The target is acylphosphatase from Cupriavidus necator, a small enzyme that hydrolyzes acyl phosphates. The site is a patch of exposed strands and the helix beside them, and the binder is an antibody Fv.

Target sequence: MKKETWRLVAHGRVQGVGYRAACADAADDLELGGWVRNRLDGTVEVMAHGTVRQLEALQAWMEQGPPAAQVTLVEVGPGEGEFAGFEFRPTI

Starting design: VH: QVQLVQSGAEVKKPGASVKVSCKAFGYTFTSYAMHWVRQAPGQGLEWVGWIVADTGSTNYAQKFQGRVTMTRDTSISTAYMELSRLRSDDTAVYYCARYSGRRSALDIWGQGTMVTVSS VL: DIQMTQSPSSVSASVGDRVTIACRASESVSRFLNWYQQRPGKAPQLLIYAADRLASGVPSRFSGSGSGTDFTLTINSLQPEDFATYYCQQTFSSPKTFGGGTKLEIK

Folding the sequences together gives this model.
Amino acid sequence: MKKETWRLVAHGRVQGVGYRAACADAADDLELGGWVRNRLDGTVEVMAHGTVRQLEALQAWMEQGPPAAQVTLVEVGPGEGEFAGFEFRPTI
Amino acid sequence: QVQLVQSGAEVKKPGASVKVSCKAFGYTFTSYAMHWVRQAPGQGLEWVGWIVADTGSTNYAQKFQGRVTMTRDTSISTAYMELSRLRSDDTAVYYCARYSGRRSALDIWGQGTMVTVSS
Amino acid sequence: DIQMTQSPSSVSASVGDRVTIACRASESVSRFLNWYQQRPGKAPQLLIYAADRLASGVPSRFSGSGSGTDFTLTINSLQPEDFATYYCQQTFSSPKTFGGGTKLEIK
Repeated sequence: MKKETWRLVAHGRVQGVGYRAACADAADDLELGGWVRNRLDGTVEVMAHGTVRQLEALQAWMEQGPPAAQVTLVEVGPGEGEFAGFEFRPTI
Repeated sequence: QVQLVQSGAEVKKPGASVKVSCKAFGYTFTSYAMHWVRQAPGQGLEWVGWIVADTGSTNYAQKFQGRVTMTRDTSISTAYMELSRLRSDDTAVYYCARYSGRRSALDIWGQGTMVTVSS
Repeated sequence: DIQMTQSPSSVSASVGDRVTIACRASESVSRFLNWYQQRPGKAPQLLIYAADRLASGVPSRFSGSGSGTDFTLTINSLQPEDFATYYCQQTFSSPKTFGGGTKLEIK
């Protein structure tokens, strides 16, 4: 199965709502590598590595987010790197 | 039921500005982004940029950076695109279109607003 | 910017024919390729998203395929109402560029 790396950015009410923790759980369940972080502009940024099928599932999860989130847009674009596990990264 | 209704046609002289409005009906305006796309007479579609209706965050094609401003008023579910320092090659139909994150596509389009720039 | 090249620029076909339209991206857009139909004097309408998914209400004679850089739109059993211009668009990377269009004329 061919793997890719995507950069996904969630917009909306996505910080302070448990998004990163829930996203890491979803990524682990999907067996994706990568990382998640908050951005100073109020977004949540994800780098994810896996098959297109796994990445599509993560994108669909991110459109919903955890119960407290109000996601208005998940922007997808090319990402960089290959990752075995899924980590948290510092806010920038 | 779900629709986008744009302001009427505009005729402008070179150097002027135009502001096109796009009012949303039948859906939660703040749950989507709005894209703007233009089409010169007899030509194809050209992407201008987007605005996230909830946050006001924008992204513009490099070609329009510095001349385009996208805003919105969430109280009346309306998006706006303003293009300044108009020139004759800005003559086009300007469309607003709702961006569905789930589909990563423009799933609802306004009727278009013709902007004519002539001396 | 990712450039989208459509071919052919126009095609003339008969009712009942099978028509295939190609779209090539200058670099990979993964599956983030959409097709729009624009009838004369009207706004575009979403036809296919994510390369191969039909938008709501789109007849099953339309289908899409491809991933990465090479994509196709196929119309099986062409109908008179399919007279239109068709555009591909990538939404993987900003700017979200369109192809140049393919004008379908029905004899």

Every structure and outcome here is computed, and none comes from an experiment. Numbering is sequential along each chain. Antibody residues are marked heavy or light, and unmarked residues are the target's. Each trial modifies the incumbent, the best design so far.

What does heavy A33Y + D54L + T55S do? Heavy Asp54 rests against Thr72, heavy Ala33 grazes Thr72 and Leu73, and heavy Thr55 grazes Gly12.

Prediction: Predicted affinity is far lower, and the antibody has no reliable placement. The two bulkier side chains may crowd the strand, though no swap is tested alone.

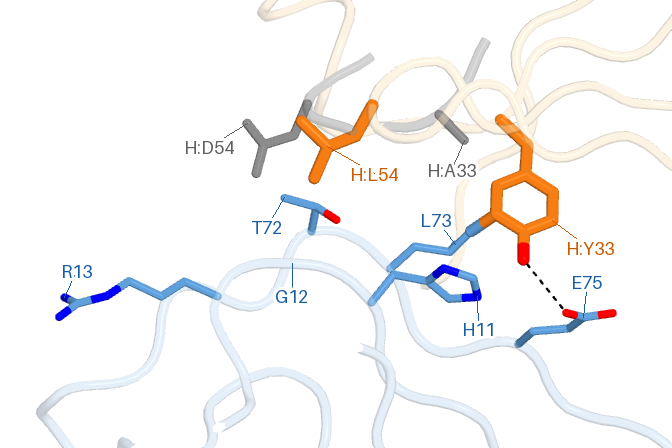
Heavy A33Y + D54L near Thr72 and Leu73, with old side chains gray, new ones orange and target residues blue. In every panel, a dashed line is a polar contact in that particular model; only those that persist from model to model count as bonds in the text.

How about heavy S57T + heavy G101N + light F32H? Heavy Ser57 brushes His11, heavy Gly101 brushes Gln59 and Glu63, and light Phe32 lies against Trp6, Gln59 and Val76.

Prediction: This design is predicted to bind more weakly. Heavy Asn101 hydrogen-bonds to the backbone of Glu63 and Val74, but light His32 keeps only Gln59, and the light chain's polar links to Glu4 and Glu56 break. Those losses probably outweigh the gains.

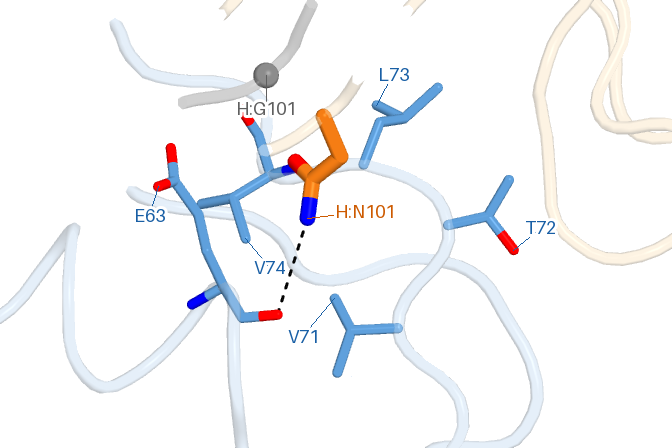
Heavy G101N beside Glu63, Leu73 and Val74.

What follows from heavy V52L + heavy G101T + light S93G? Heavy Val52 only just reaches His11, Thr72 and Leu73, heavy Gly101 skims the helix, and light Ser93 leans on Pro78.

Prediction: Predicted affinity is slightly higher, making this the incumbent. Heavy Leu52 settles against His11 and Leu73, and heavy Thr101 against Glu63 and Val74. Better-filled space seems to offset the fading Pro78 contact.

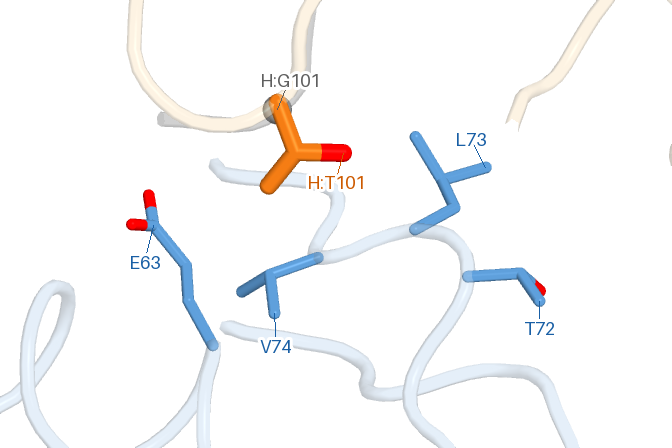
Heavy G101T beside Glu63 and Val74.

Does heavy L52V + heavy R102Y + light F92W help or hurt? Heavy Leu52 contacts His11 and Leu73, heavy Arg102 grazes Glu63, and light Phe92 covers Trp6, Val76, Gly77 and Pro78.

Prediction: It is expected to hurt badly, and no dependable pose emerges. Valine at heavy 52 was tolerated at the start, so suspicion falls on the new aromatic rings.

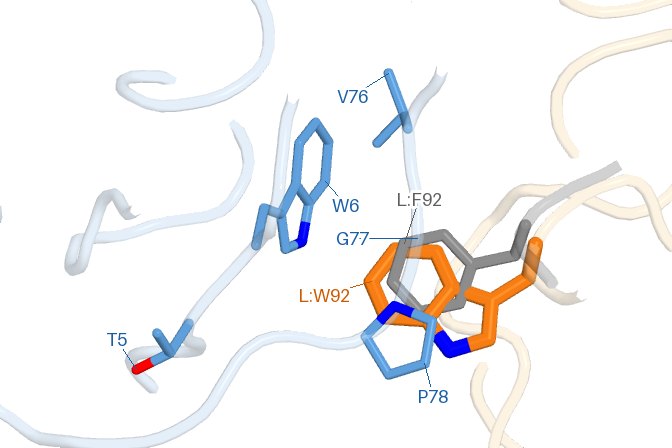
Light F92W with Trp6, Val76, Gly77 and Pro78.

What happens with heavy S31Q + W50V + D54T? Heavy Trp50 presses on Leu73, while heavy Asp54 and, faintly, heavy Ser31 touch Thr72.

Prediction: Predicted affinity is lower. Heavy Val50 loses steady contact, heavy Thr54 merely grazes Thr72, and heavy Ser104 drops its hydrogen bond to Gln59. Valine is probably too short to replace the broad ring over Leu73.

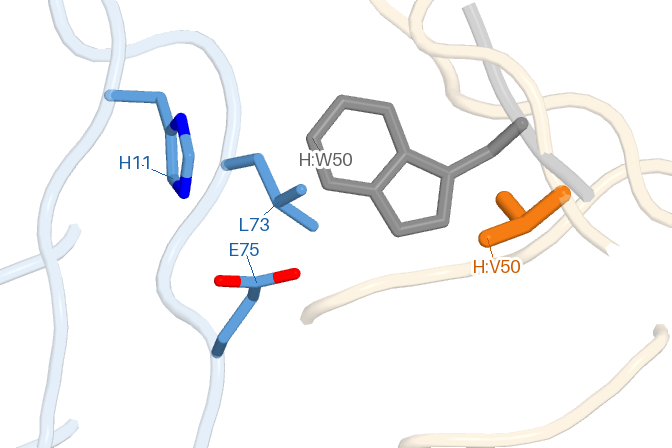
Heavy W50V near His11, Leu73 and Glu75.

How does heavy L52Y + light F92Y fare? The leucine sits against His11 and Leu73, and the phenylalanine spans the patch from Trp6 to Pro78.

Prediction: The pair is predicted to bind far more weakly, with no trustworthy pose. Extra bulk at heavy 52 or a hydroxyl in nonpolar surroundings at light 92 could be responsible.

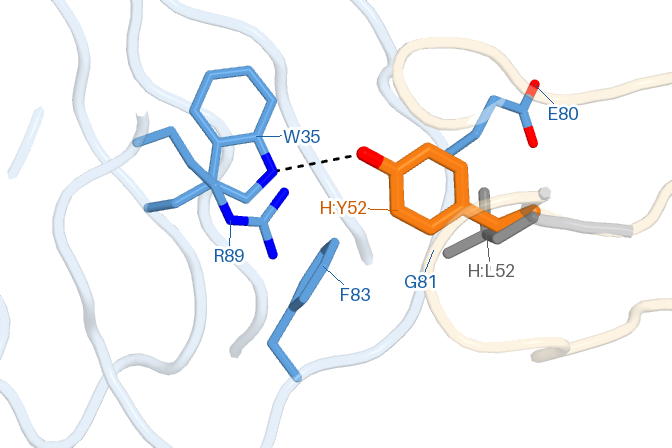
Heavy L52Y, with the old binder laid onto the new pose, near Trp35, Phe83 and Arg89.

What about heavy S31T + A33T + R102Y? Heavy Ser31 and heavy Ala33 lightly touch Thr72, as heavy Arg102 does Glu63.

Prediction: Predicted affinity is about the same, so the incumbent stays. All three replacements remain peripheral. Tolerance of heavy Tyr102 here points toward light F92W as the problem in their shared trial.

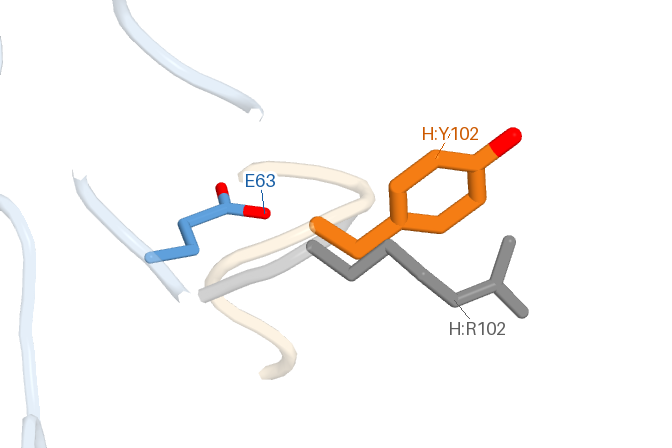
Heavy R102Y beside Glu63.

What does heavy S104Q do by itself? This CDR-H3 serine hydrogen-bonds to Gln59 on the helix.

Prediction: The design is predicted to bind more tightly and becomes the incumbent. Heavy Gln104 hydrogen-bonds to the backbone of Val74, and heavy Thr101 now does too, while also meeting Leu73. The longer side chain apparently helps fasten the loop to the strand.

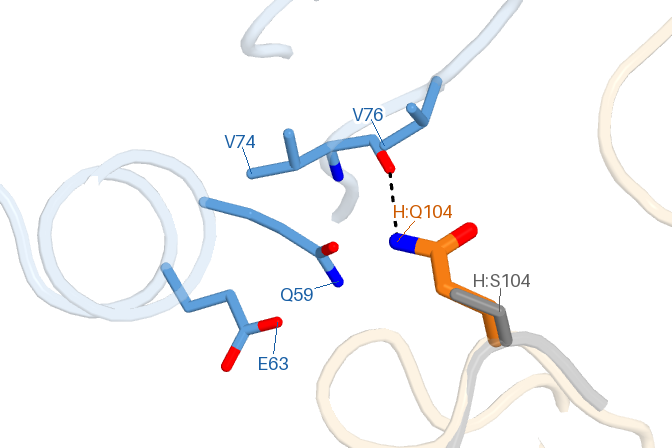
Heavy S104Q among Gln59, Glu63, Val74 and Val76.

Where does heavy L52H + light F32Q + light F92S lead? Heavy Leu52 meets His11 and Leu73, and both light phenylalanines lie on Trp6 and Val76.

Prediction: Predicted affinity is much lower, and the antibody cannot be placed with confidence. Making three hydrophobic side chains polar likely strips away much of the interface's nonpolar core.

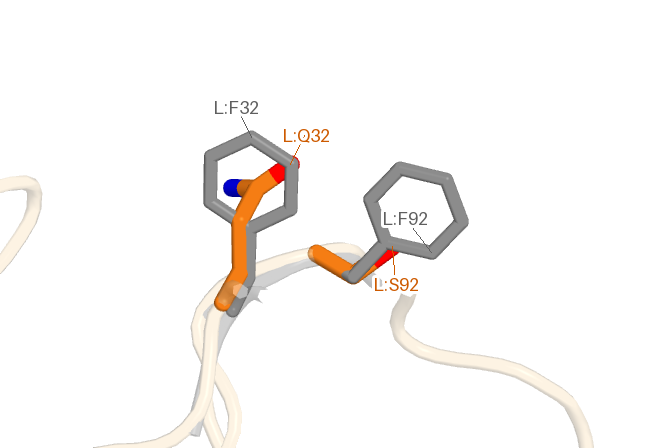
Light F92S + F32Q, with the old binder laid onto the new pose and no target residue close enough to draw.

What comes of heavy L52I + T101S + A105E? Heavy Leu52 touches His11 and Leu73, heavy Thr101 nestles among Glu63, Leu73 and Val74, and heavy Ala105 has no lasting contact.

Prediction: Expected binding is essentially unchanged, and the incumbent remains. Heavy Ile52 keeps both partners, heavy Ser101 retains the Val74 backbone bond and adds one to Glu63, and heavy Glu105 stays unengaged. The two conservative swaps seem to preserve what matters.

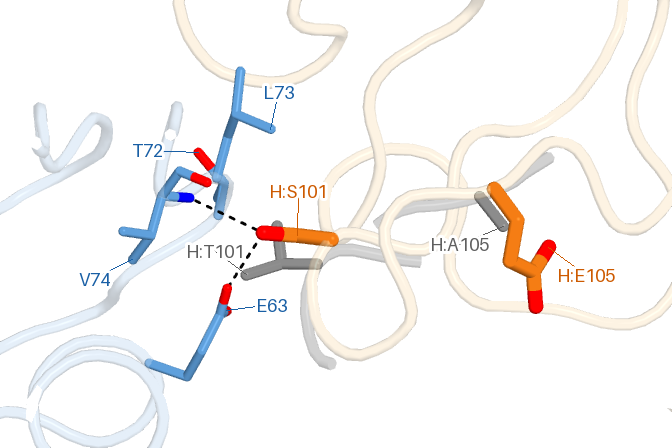
Heavy T101S + A105E with Glu63, Leu73 and Val74.

Does heavy T55S + R102G help or hurt? Heavy Thr55 rests on Gly12, and heavy Arg102 skims Gln59 and Glu63.

Prediction: It is expected to help, and both swaps join the incumbent. Heavy Ser55 loses steady contact and heavy Gly102 only brushes Glu63, so the contacts do not explain the gain.

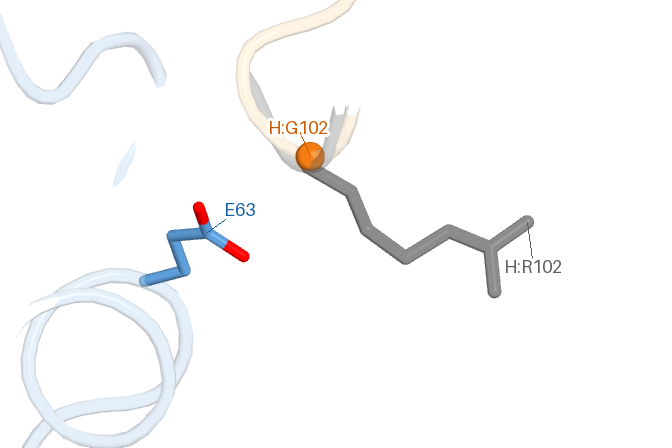
Heavy R102G beside Glu63.

How about heavy T101N + R103K? Heavy Thr101 touches Glu63, Leu73 and Val74 and bonds to the Val74 backbone, while heavy Arg103 has no regular partner.

Prediction: Weaker binding is predicted. Heavy Asn101 bonds to Glu63 and the Val74 backbone, and heavy Lys103 remains free. However, heavy Gln104 trades its backbone bond for one to Gln59, possibly a poor exchange.

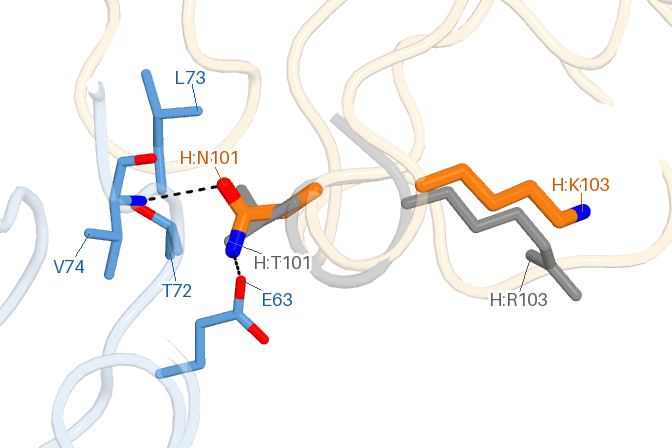
Heavy T101N + R103K with Glu63, Leu73 and Val74.

And what does heavy T101N do alone, replacing that same threonine between Glu63 and the strand?

Prediction: Predicted affinity is far lower. Heavy Asn101 makes the same hydrogen bonds, but heavy Gln104 again loses its Val74 bond, heavy Trp50 leaves Leu73, and light Phe32 leaves Gln59. Asparagine seems to unsettle its neighbors. Why the loss is milder alongside heavy R103K is unclear.

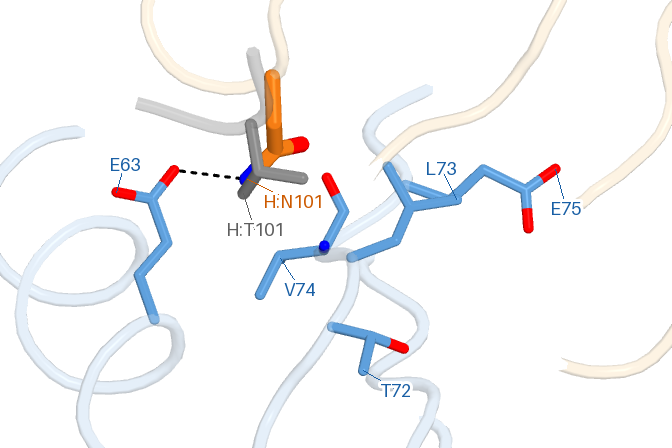
Heavy T101N with Glu63 and Thr72 through Glu75.

What follows from heavy L52I + heavy Q104H + light S30V? Heavy Leu52 contacts His11 and Leu73, heavy Gln104 bonds to the Val74 backbone, and light Ser30 bonds to Glu4.

Prediction: The swaps are expected to hurt severely, leaving the pose uncertain. Since heavy Ile52 was tolerated earlier, replacing one or both hydrogen-bonding residues is the likelier cause.

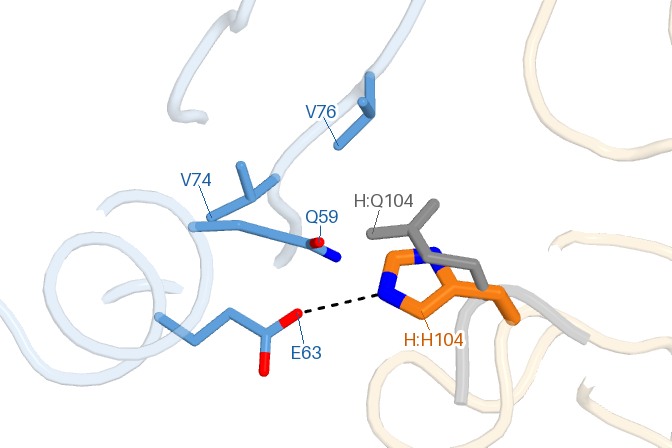
Heavy Q104H among Gln59, Glu63, Val74 and Val76.

What does heavy G102N do? The glycine makes only glancing contact with Glu63.

Prediction: Predicted affinity holds about level, and the incumbent keeps glycine. Heavy Asn102 merely skims Gln59 and Glu63, consistent with a tolerant position at the rim.

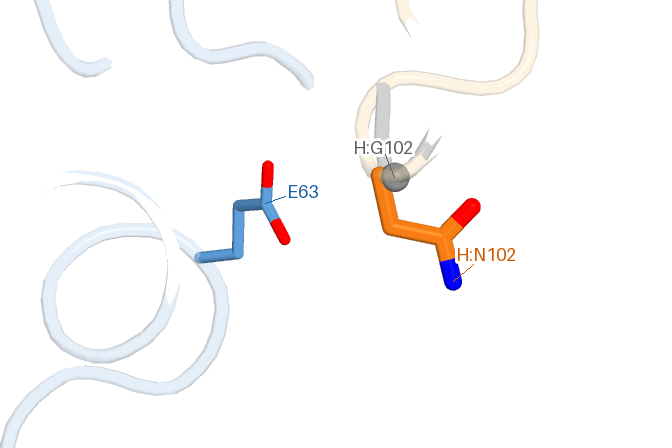
Heavy G102N beside Glu63.

How does heavy Y99F + heavy S100N + light T91V fare? Heavy Tyr99 lies on Leu73, heavy Ser100 has no stable contact, and light Thr91 grazes Val76.

Prediction: Predicted affinity is higher, and this becomes the incumbent. The swapped positions keep the same contacts, but heavy Thr101 and heavy Gln104 each gain a hydrogen bond to Glu63. The benefit may come from a subtly repositioned CDR-H3, though no single swap can be credited.

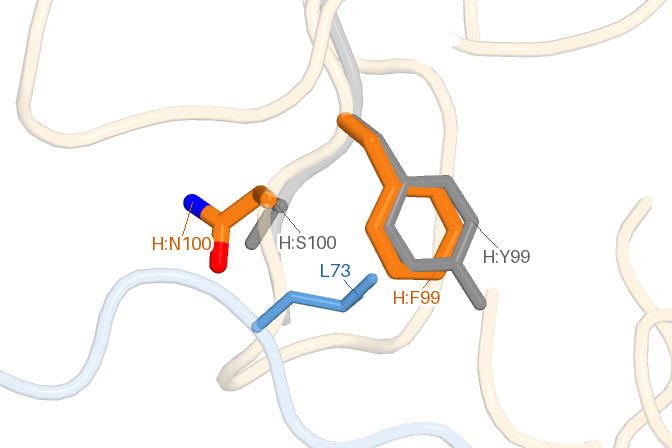
Heavy Y99F + S100N near Leu73.

What happens with light S30I + F32W + F92W? Light Ser30 bonds to Glu4, and both phenylalanines cover Trp6 and Val76, with light Phe92 extending to Gly77 and Pro78.

Prediction: This design is predicted to bind much more weakly. Light Ile30 exchanges the Glu4 bond for contact with Trp6, light Trp32 shifts from Val76 to Gln59, and light Arg31 loses its salt bridge to Glu56. Light Trp92 keeps its partners, but the combined bulk may disturb the light chain's fit.

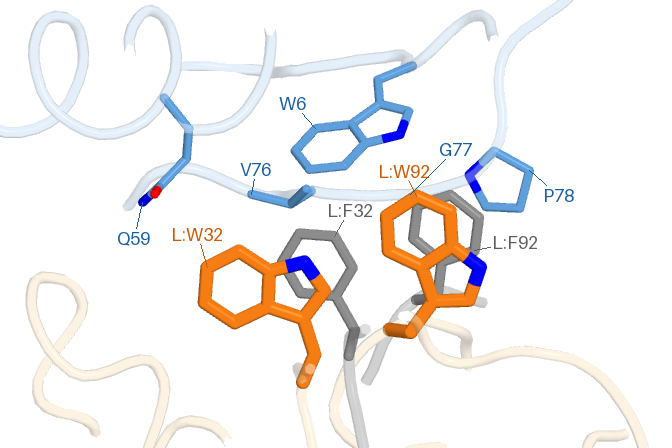
Light F92W + F32W with Trp6, Gln59, Val76 and Pro78.

The best design carries heavy V52L + T55S + Y99F + S100N + G101T + R102G + S104Q and light T91V + S93G. It is predicted to bind far more tightly than the start, with a confidently modelled interface.

Final design: VH: QVQLVQSGAEVKKPGASVKVSCKAFGYTFTSYAMHWVRQAPGQGLEWVGWILADSGSTNYAQKFQGRVTMTRDTSISTAYMELSRLRSDDTAVYYCARFNTGRQALDIWGQGTMVTVSS VL: DIQMTQSPSSVSASVGDRVTIACRASESVSRFLNWYQQRPGKAPQLLIYAADRLASGVPSRFSGSGSGTDFTLTINSLQPEDFATYYCQQVFGSPKTFGGGTKLEIK

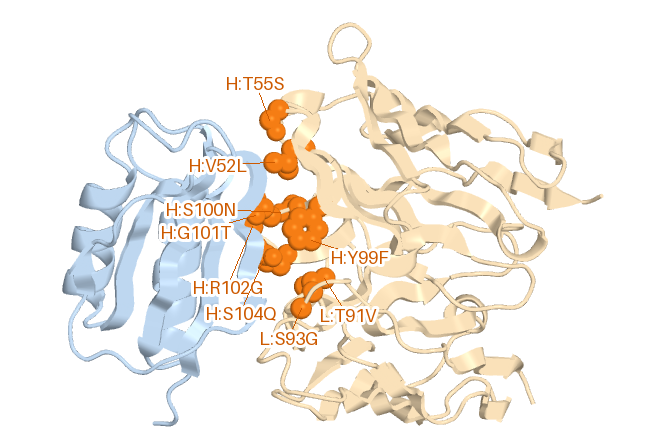
The whole final complex, with the target pale blue, the binder pale orange and side chains that differ from the start as orange spheres.

For this target, the predictions favor two hydrophobic clusters with hydrogen bonds between them. Heavy Trp50, heavy Phe99 and leucine or isoleucine at heavy 52 surround Leu73, while light Phe32 and light Phe92 cover Trp6 and Val76. In between, a small hydroxyl side chain at heavy 101 and glutamine at heavy 104 bond to Glu63 and the Val74 backbone. Light Ser30 and light Arg31 supply a hydroxyl for Glu4 and a positive charge for Glu56, and heavy 102 accepts varied side chains.

The clearest thing to avoid is asparagine at heavy 101. Evidence from combined swaps also argues against shrinking heavy Trp50, putting a ring at heavy 52, making light 30 hydrophobic, or replacing the light phenylalanines with larger or more polar residues.